The site addressed here, on a ferredoxin from Bacillaceae, poses a problem of mixed chemistry. Its largely helical surface sets exposed aromatic and aliphatic side chains among acidic and basic ones, so a binder has to cover nonpolar patches while accommodating the charges beside them. All structures and binding outcomes described here are computed predictions, not measurements.

Target sequence: MGGQMAIGSSLLHTVQHCEATCEHMVTHLIGLPHDDRRDVQILLVRDCADMCTLMAKYLARDSFFSKALANSCAYVCEQCALECSKFPDQMSQNCAQVCQHCAQACRAFAA

Starting minibinder, 87 residues: EEEEEEEEEEVDLESGYTKKERKELLKDIVNEDAAEILNLLDEKKSTYEKMIKLGISKKRAKQYQKRIDDIEAIKQRTLEKVEELNN

Predicted structure:
Amino acid sequence: MGGQMAIGSSLLHTVQHCEATCEHMVTHLIGLPHDDRRDVQILLVRDCADMCTLMAKYLARDSFFSKALANSCAYVCEQCALECSKFPDQMSQNCAQVCQHCAQACRAFAA
Amino acid sequence: EEEEEEEEEEVDLESGYTKKERKELLKDIVNEDAAEILNLLDEKKSTYEKMIKLGISKKRAKQYQKRIDDIEAIKQRTLEKVEELNN
């Protein structure tokens, strides 16, 4: 019983942190001189942020789609983490770690 | 599987809804959430389609096509869940 609230609260925090990290990454990347190598990264961090925003919303309302969305969120976060890990700058590496952790948490929740 | 015929005007004393009314309300909520997911996925797909049409490199177009294909798979799973919940 008590574990549900703690687990849900922990996952909600993880997802919200991932959302904020990805949003910050979008702002950072947009501020750089255009670099074609980052185009995929920009799209994926935007996708990840949007998925995490919706994931947090569905967790809070206990949506019937929470587990289905968690699988999708995990997929997008995994792809975002892989792309961010290709870039050597600290912000990209941090974003990759945050997205990987979020994906793992979403997978565990959906299982 | 086929236990359900038509139901049941019985009102739940705590909620004030019939079983049929609760089922319809839940169906509306499911449809609203699904529409939100599908609209977001369609937006993301459209962005990748536009990038491909801009005549980018073949390597980049292949990456974006894979994202489109993955989005379509996610949309299909979402639609299957809607059908499951609405039947």
């Amino acid at each position: 019983m008590g574990g549900q609230m703690a687990i849900g609260s922990s996952l909600l925090h993880t997802v919200q942190h991932c959302e904020a990290t990805c949003e910050h990454m979008v702002t950072h990347l947009i501020g750089l001189p255009h670099d074609d190598r980052r185009d995929v990264q920009i799209l994926l961090v935007r996708d990840c942020a949007d998925m995490c925003t919706l994931m947090a919303k569905y967790l809070a309302r206990d949506s019937f789609f929470s587990k289905a969305l968690a699988n999708s969120c995990a997929y997008v976060c995994e792809q975002c983490a892989l792309e961010c890990s290709k870039f050597p700058d600290q912000m990209s590496q941090n974003c990759a770690q945050v997205c990987q952790h979020c994906a793992q948490a979403c997978r565990a929740f959906a299982a | 599987e086929e236990e359900e015929e038509e139901e049941e005007e019985e009102v739940d004393l705590e909620s004030g809804y019939t079983k049929k009314e609760r089922k319809e309300l839940l169906k509306d909520i499911v449809n609203e959430d699904a529409a939100e997911i599908l609209n977001l996925l369609d937006e993301k797909k459209s962005t990748y389609e536009k990038m491909i049409k801009l005549g980018i490199s073949k390597k980049r177009a292949k990456q974006y096509q894979k994202r489109i294909d993955d989005i379509e798979a996610i949309k299909q799973r979402t639609l299957e869940k809607v059908e499951e919940l609405n039947n």

The binder meets the target mainly through its second and third helices. Each step makes one substitution in the baseline, the best design up to that point, and is judged against it.

Following Ile37Arg, predicted binding to the target is reduced. In the binder's second helix, Ile37 rests against target Tyr58, Phe65 and Leu69, whereas the arginine variant cannot be placed reliably on the target. A long, charged side chain probably suits this nonpolar patch poorly, and isoleucine stays.

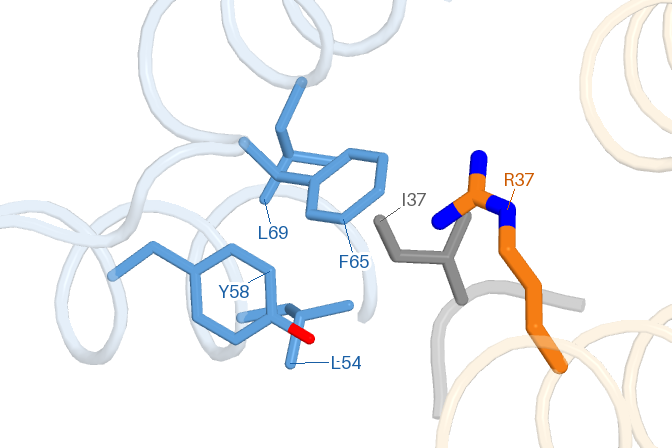
Ile37Arg overlaid on the earlier design's pose, with the old side chain in gray, the new one in orange, and target Leu54, Tyr58, Phe65 and Leu69 in blue. The close-ups each come from a single predicted structure, whose polar contacts are dashed; the text follows the consensus of the predictions, so the two can differ.

Asp33Ser: a worse binder, by prediction. Asp33, a turn earlier in the same helix, forms a salt bridge with target Arg61, a hydrogen bond to Ser63 and a backbone hydrogen bond with Tyr58, and lies against Tyr58 and Phe65. Serine, shorter and uncharged, yields no dependable binding mode, perhaps because the salt bridge is forfeited. The baseline stands.

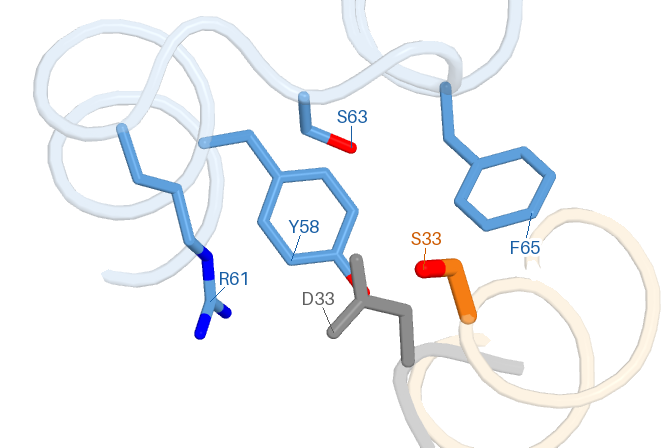
Asp33Ser, with target Tyr58, Arg61, Ser63 and Phe65.

For the Lys81Met variant, we expect binding on par with the baseline's. Lys81, in the third helix, touches target Phe65, and methionine keeps that contact while also reaching Ala68. The added nonpolar contact brings no evident benefit, so lysine is retained.

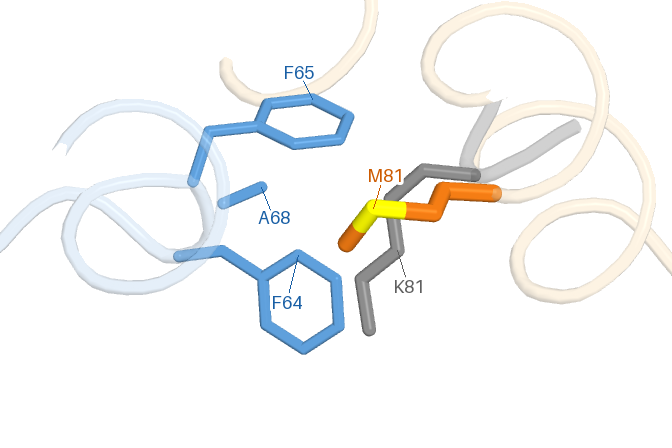
Lys81Met, with target Phe64, Phe65 and Ala68.

If the binder carries Asp33Asn, it is predicted to bind less strongly. Asparagine is about the size of aspartate and can still form hydrogen bonds, yet the model finds no convincing complex. This suggests that charge pairing with target Arg61 matters, and the substitution is dropped.

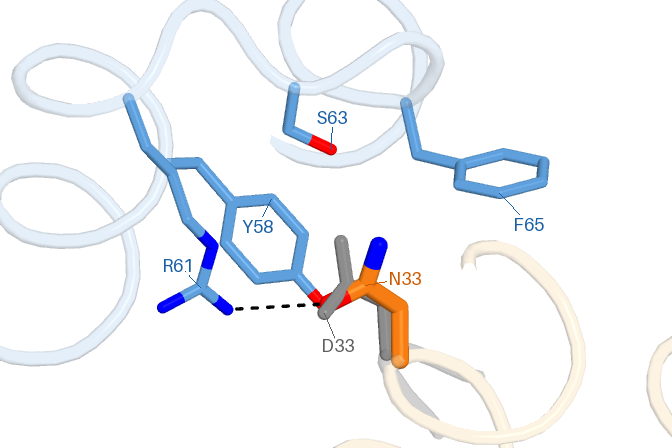
Asp33Asn beside target Tyr58, Arg61, Ser63 and Phe65.

Following Asp33Thr, modelled binding is reduced, and the baseline is kept. The variant's placement is uncertain, so its contacts cannot be read. Threonine has no charge to offer target Arg61, and its branching near the backbone is generally unfavorable in a helix; either could contribute.

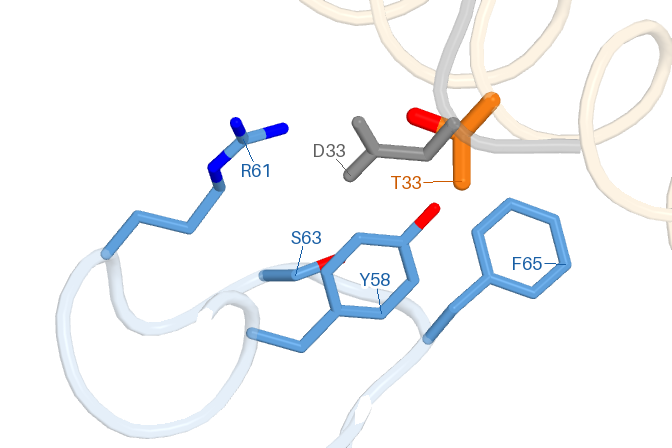
Asp33Thr laid onto the earlier design's pose, with target Tyr58, Arg61, Ser63 and Phe65.

Thr78Ala: a worse predicted binder. Thr78, in the third helix, only grazes target Phe65, yet with alanine there is no well-defined complex. So marginal a contact does not explain the loss. Threonine stays.

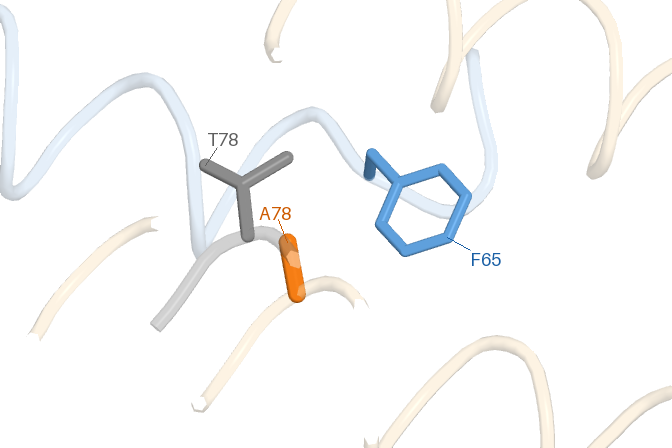
Thr78Ala, with target Phe65.

For the Gln63Leu variant, we expect stronger binding than the baseline's. Gln63, early in the third helix, makes only glancing contact with target Val40 and Lys86, while leucine settles against Val40. A closer nonpolar fit with the valine plausibly helps in this setting. Gln63Leu enters the baseline.

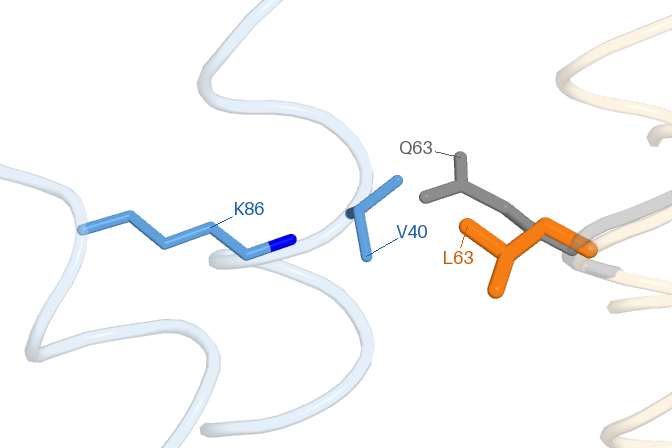
Gln63Leu, with target Val40 and Lys86.

If the binder carries Arg60Tyr, it is predicted to bind far more strongly. Arg60, in the loop between the second and third helices, hydrogen-bonds to the backbone of target Asp36, pairs with Asp39 and touches Val40. Tyrosine gives up those polar bonds and lies against target Asp36, Arg37 and Val40. Elsewhere, binder Met51 gains contact with target Leu43, binder Ser57 meets target Asp36, and binder Glu36 forms a salt bridge with target Arg61. The broad, rigid ring may seat the loop better than flexible arginine does, bringing its neighbors into contact. Arg60Tyr is carried forward.

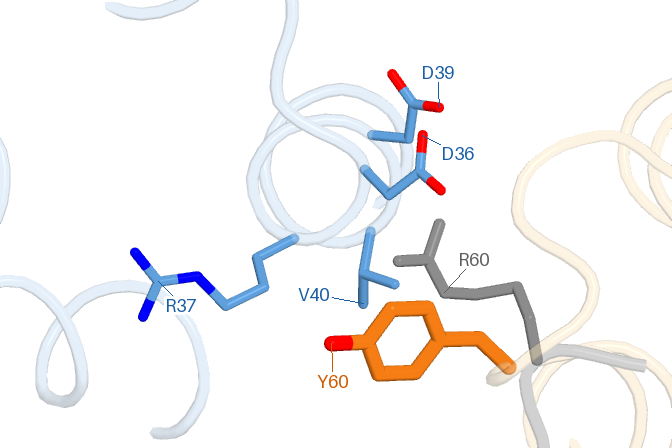
Arg60Tyr, with target Asp36, Arg37, Asp39 and Val40.

Following Asp33Leu, computed binding is sharply reduced, and no credible bound arrangement emerges. Leucine resembles aspartate in shape, but its side chain can neither pair with target Arg61 nor hydrogen-bond to Ser63. The nearby aromatic rings apparently offer too little in exchange, and the substitution is discarded.

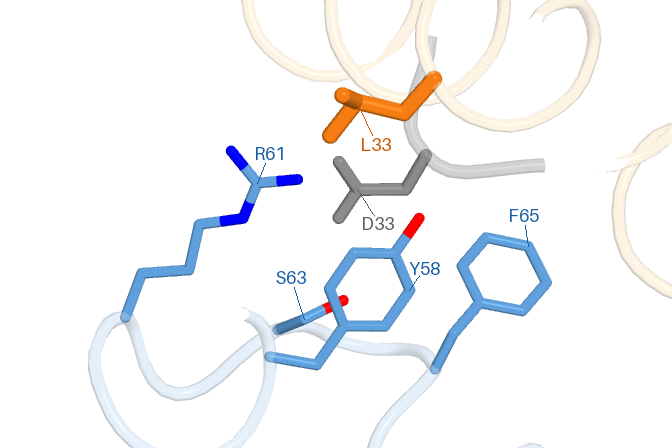
Asp33Leu superposed on the earlier design's pose, with target Tyr58, Arg61, Ser63 and Phe65.

Asp33Glu: a better binder, as modelled. Glutamate preserves aspartate's interactions with target Tyr58, Arg61, Ser63 and Phe65. Meanwhile, binder Glu36 loses its salt bridge to target Arg61, and binder Leu40 its contact with target Met51. The contacts alone do not account for the gain, although glutamate's longer reach or greater helix propensity might. Asp33Glu joins the baseline.

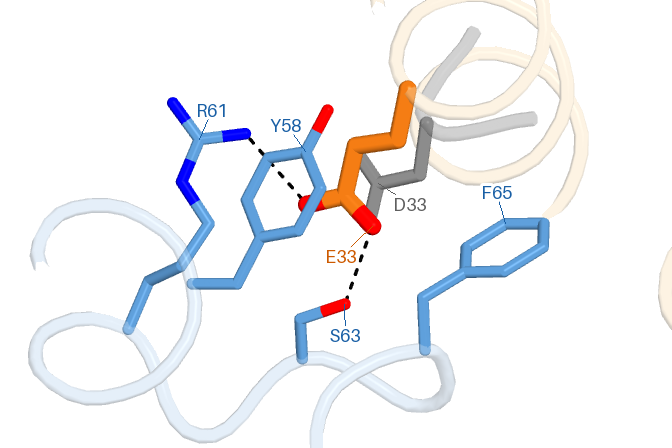
Asp33Glu among target Tyr58, Arg61, Ser63 and Phe65.

For the Glu10Val variant, expected binding is about the same as the baseline's. Position 10 lies in the binder's first helix, and neither side chain makes lasting contact with the target, which probably explains the indifference. Glutamate is kept.

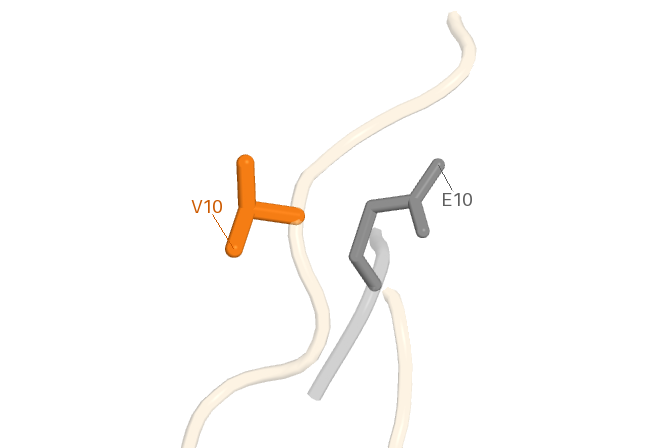
Glu10Val, with no target residue near enough to be drawn.

If the binder carries Glu33His, it is predicted to bind far less strongly. Glutamate's network around target Arg61 and Ser63 gives way to a complex too uncertain to interpret. A bulky, mostly neutral ring is presumably a poor replacement for the carboxylate, in keeping with the other nonacidic residues tried here. Glu33 remains.

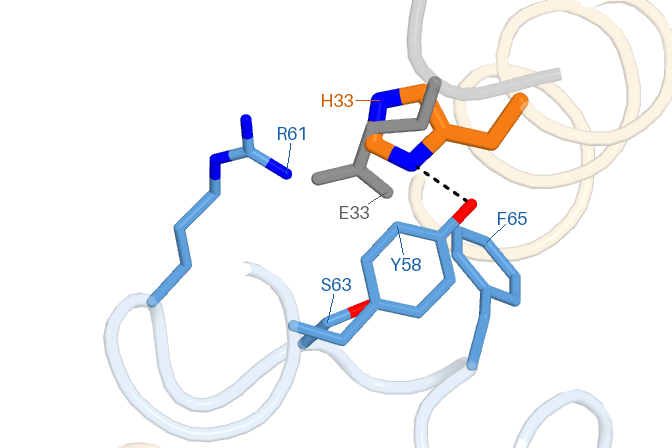
Glu33His, with target Tyr58, Arg61, Ser63 and Phe65.

Following Glu36Lys, predicted binding is greatly reduced. Binder Glu36, in the second helix, forms a salt bridge with target Lys57 and a hydrogen bond to Tyr58, while the lysine variant has no settled position on the target. Reversing the charge likely turns attraction into repulsion, and the baseline is unchanged.

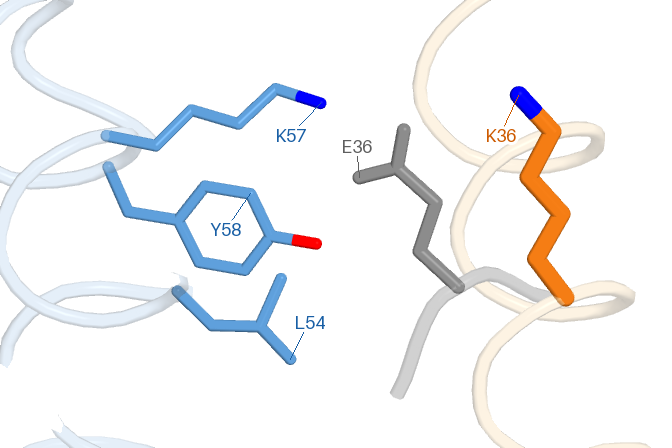
Glu36Lys overlaid on the earlier design's pose, with target Leu54, Lys57 and Tyr58.

Tyr60Ala: a far worse binder, by prediction. Where tyrosine spans target Asp36, Arg37 and Val40, alanine scarcely reaches Val40. Binder Met51 also parts from target Leu43, and binder Ser57 loses a hydrogen bond to target Asp39. These losses support the inference that the ring holds the surrounding region against the target. Tyr60 is retained.

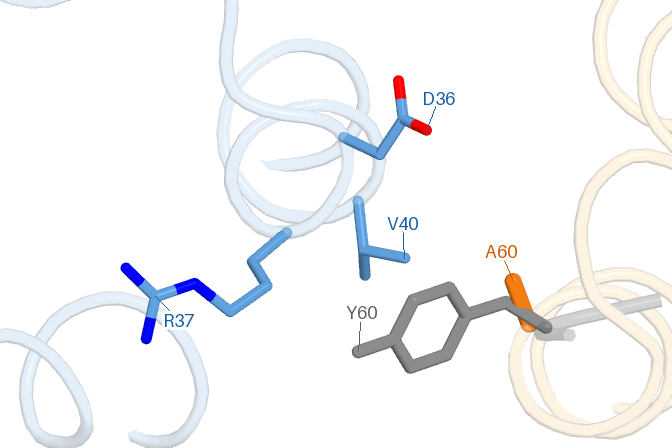
Tyr60Ala, with target Asp36, Arg37 and Val40.

For the Leu63Asn variant, we expect binding comparable to the baseline's. Asparagine only brushes target Val40, against which leucine sits. Binder Thr47 gains contact with target Leu43 and binder Lys66 a hydrogen bond to target Tyr75, while binder Ile37 leaves target Leu69. These shifts may offset one another, or position 63 may matter less now that Tyr60 covers Val40. A nonpolar residue thus seems dispensable here, though leucine stays in the baseline.

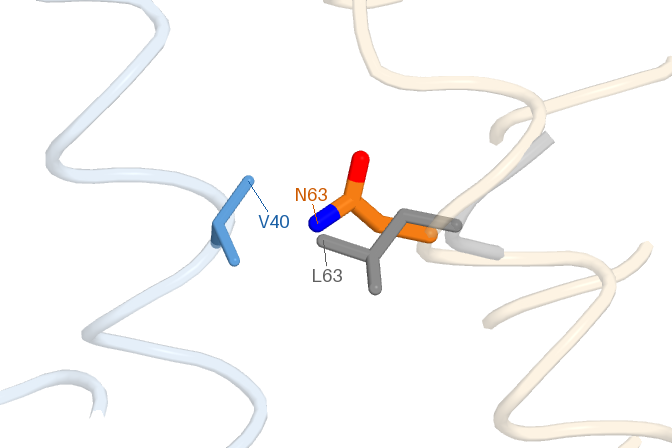
Leu63Asn, with target Val40.

If the binder carries Arg77Gln, it is predicted to bind about as strongly as before. Both residues at this third-helix position merely skim target Ser72, so the charge appears to contribute little. The substitution is not adopted.

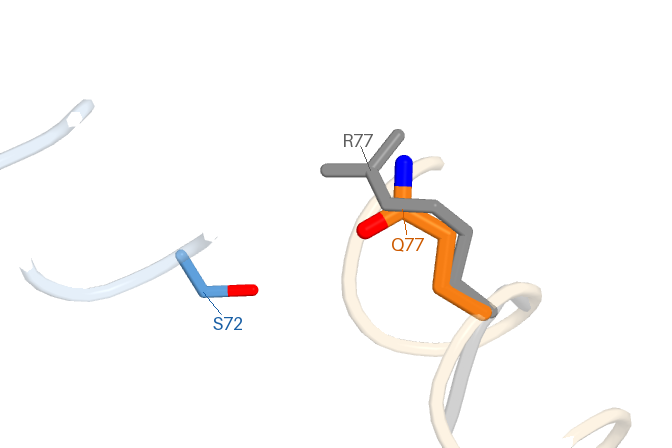
Arg77Gln, with target Ser72.

The best design overall is Asp33Glu/Arg60Tyr/Gln63Leu. It is predicted to bind far better than the starting design, and its interface is modelled with confidence.

Final sequence: EEEEEEEEEEVDLESGYTKKERKELLKDIVNEEAAEILNLLDEKKSTYEKMIKLGISKKYAKLYQKRIDDIEAIKQRTLEKVEELNN

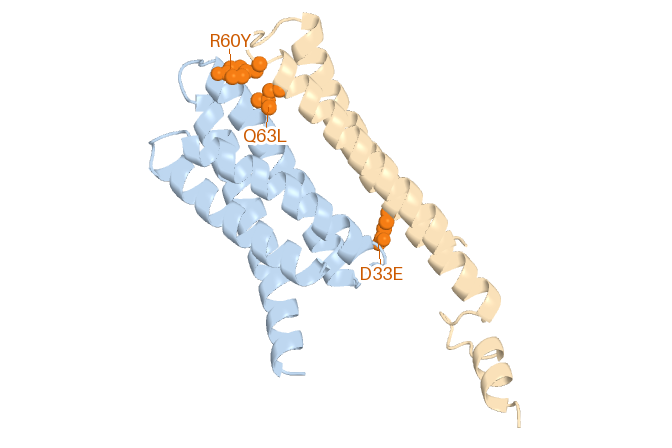
The whole final complex, with the target in pale blue, the binder in pale orange, and side chains that differ from the start as orange spheres.

The predictions favor a binder that brings acidic side chains to target Lys57 and Arg61. At binder position 33, glutamate is preferred to aspartate, and every nonacidic replacement tried does worse. At binder position 36, glutamate pairs with target Lys57, and charge reversal is to be avoided. The adjoining target patch of Tyr58, Phe65 and Leu69 favors nonpolar isoleucine over arginine at binder position 37. Binder Lys44 also pairs with target Asp47 and Asp50 in the model, although no step tests it.

Around target Val40, the predictions favor a large aromatic side chain at binder position 60, where tyrosine far outperforms both arginine and alanine. Leucine at binder position 63 improves on glutamine, but asparagine serves about as well in the later design. Binder Thr78 is best preserved despite its slight contact, while the substitutions tried at binder positions 10, 77 and 81 make little predicted difference.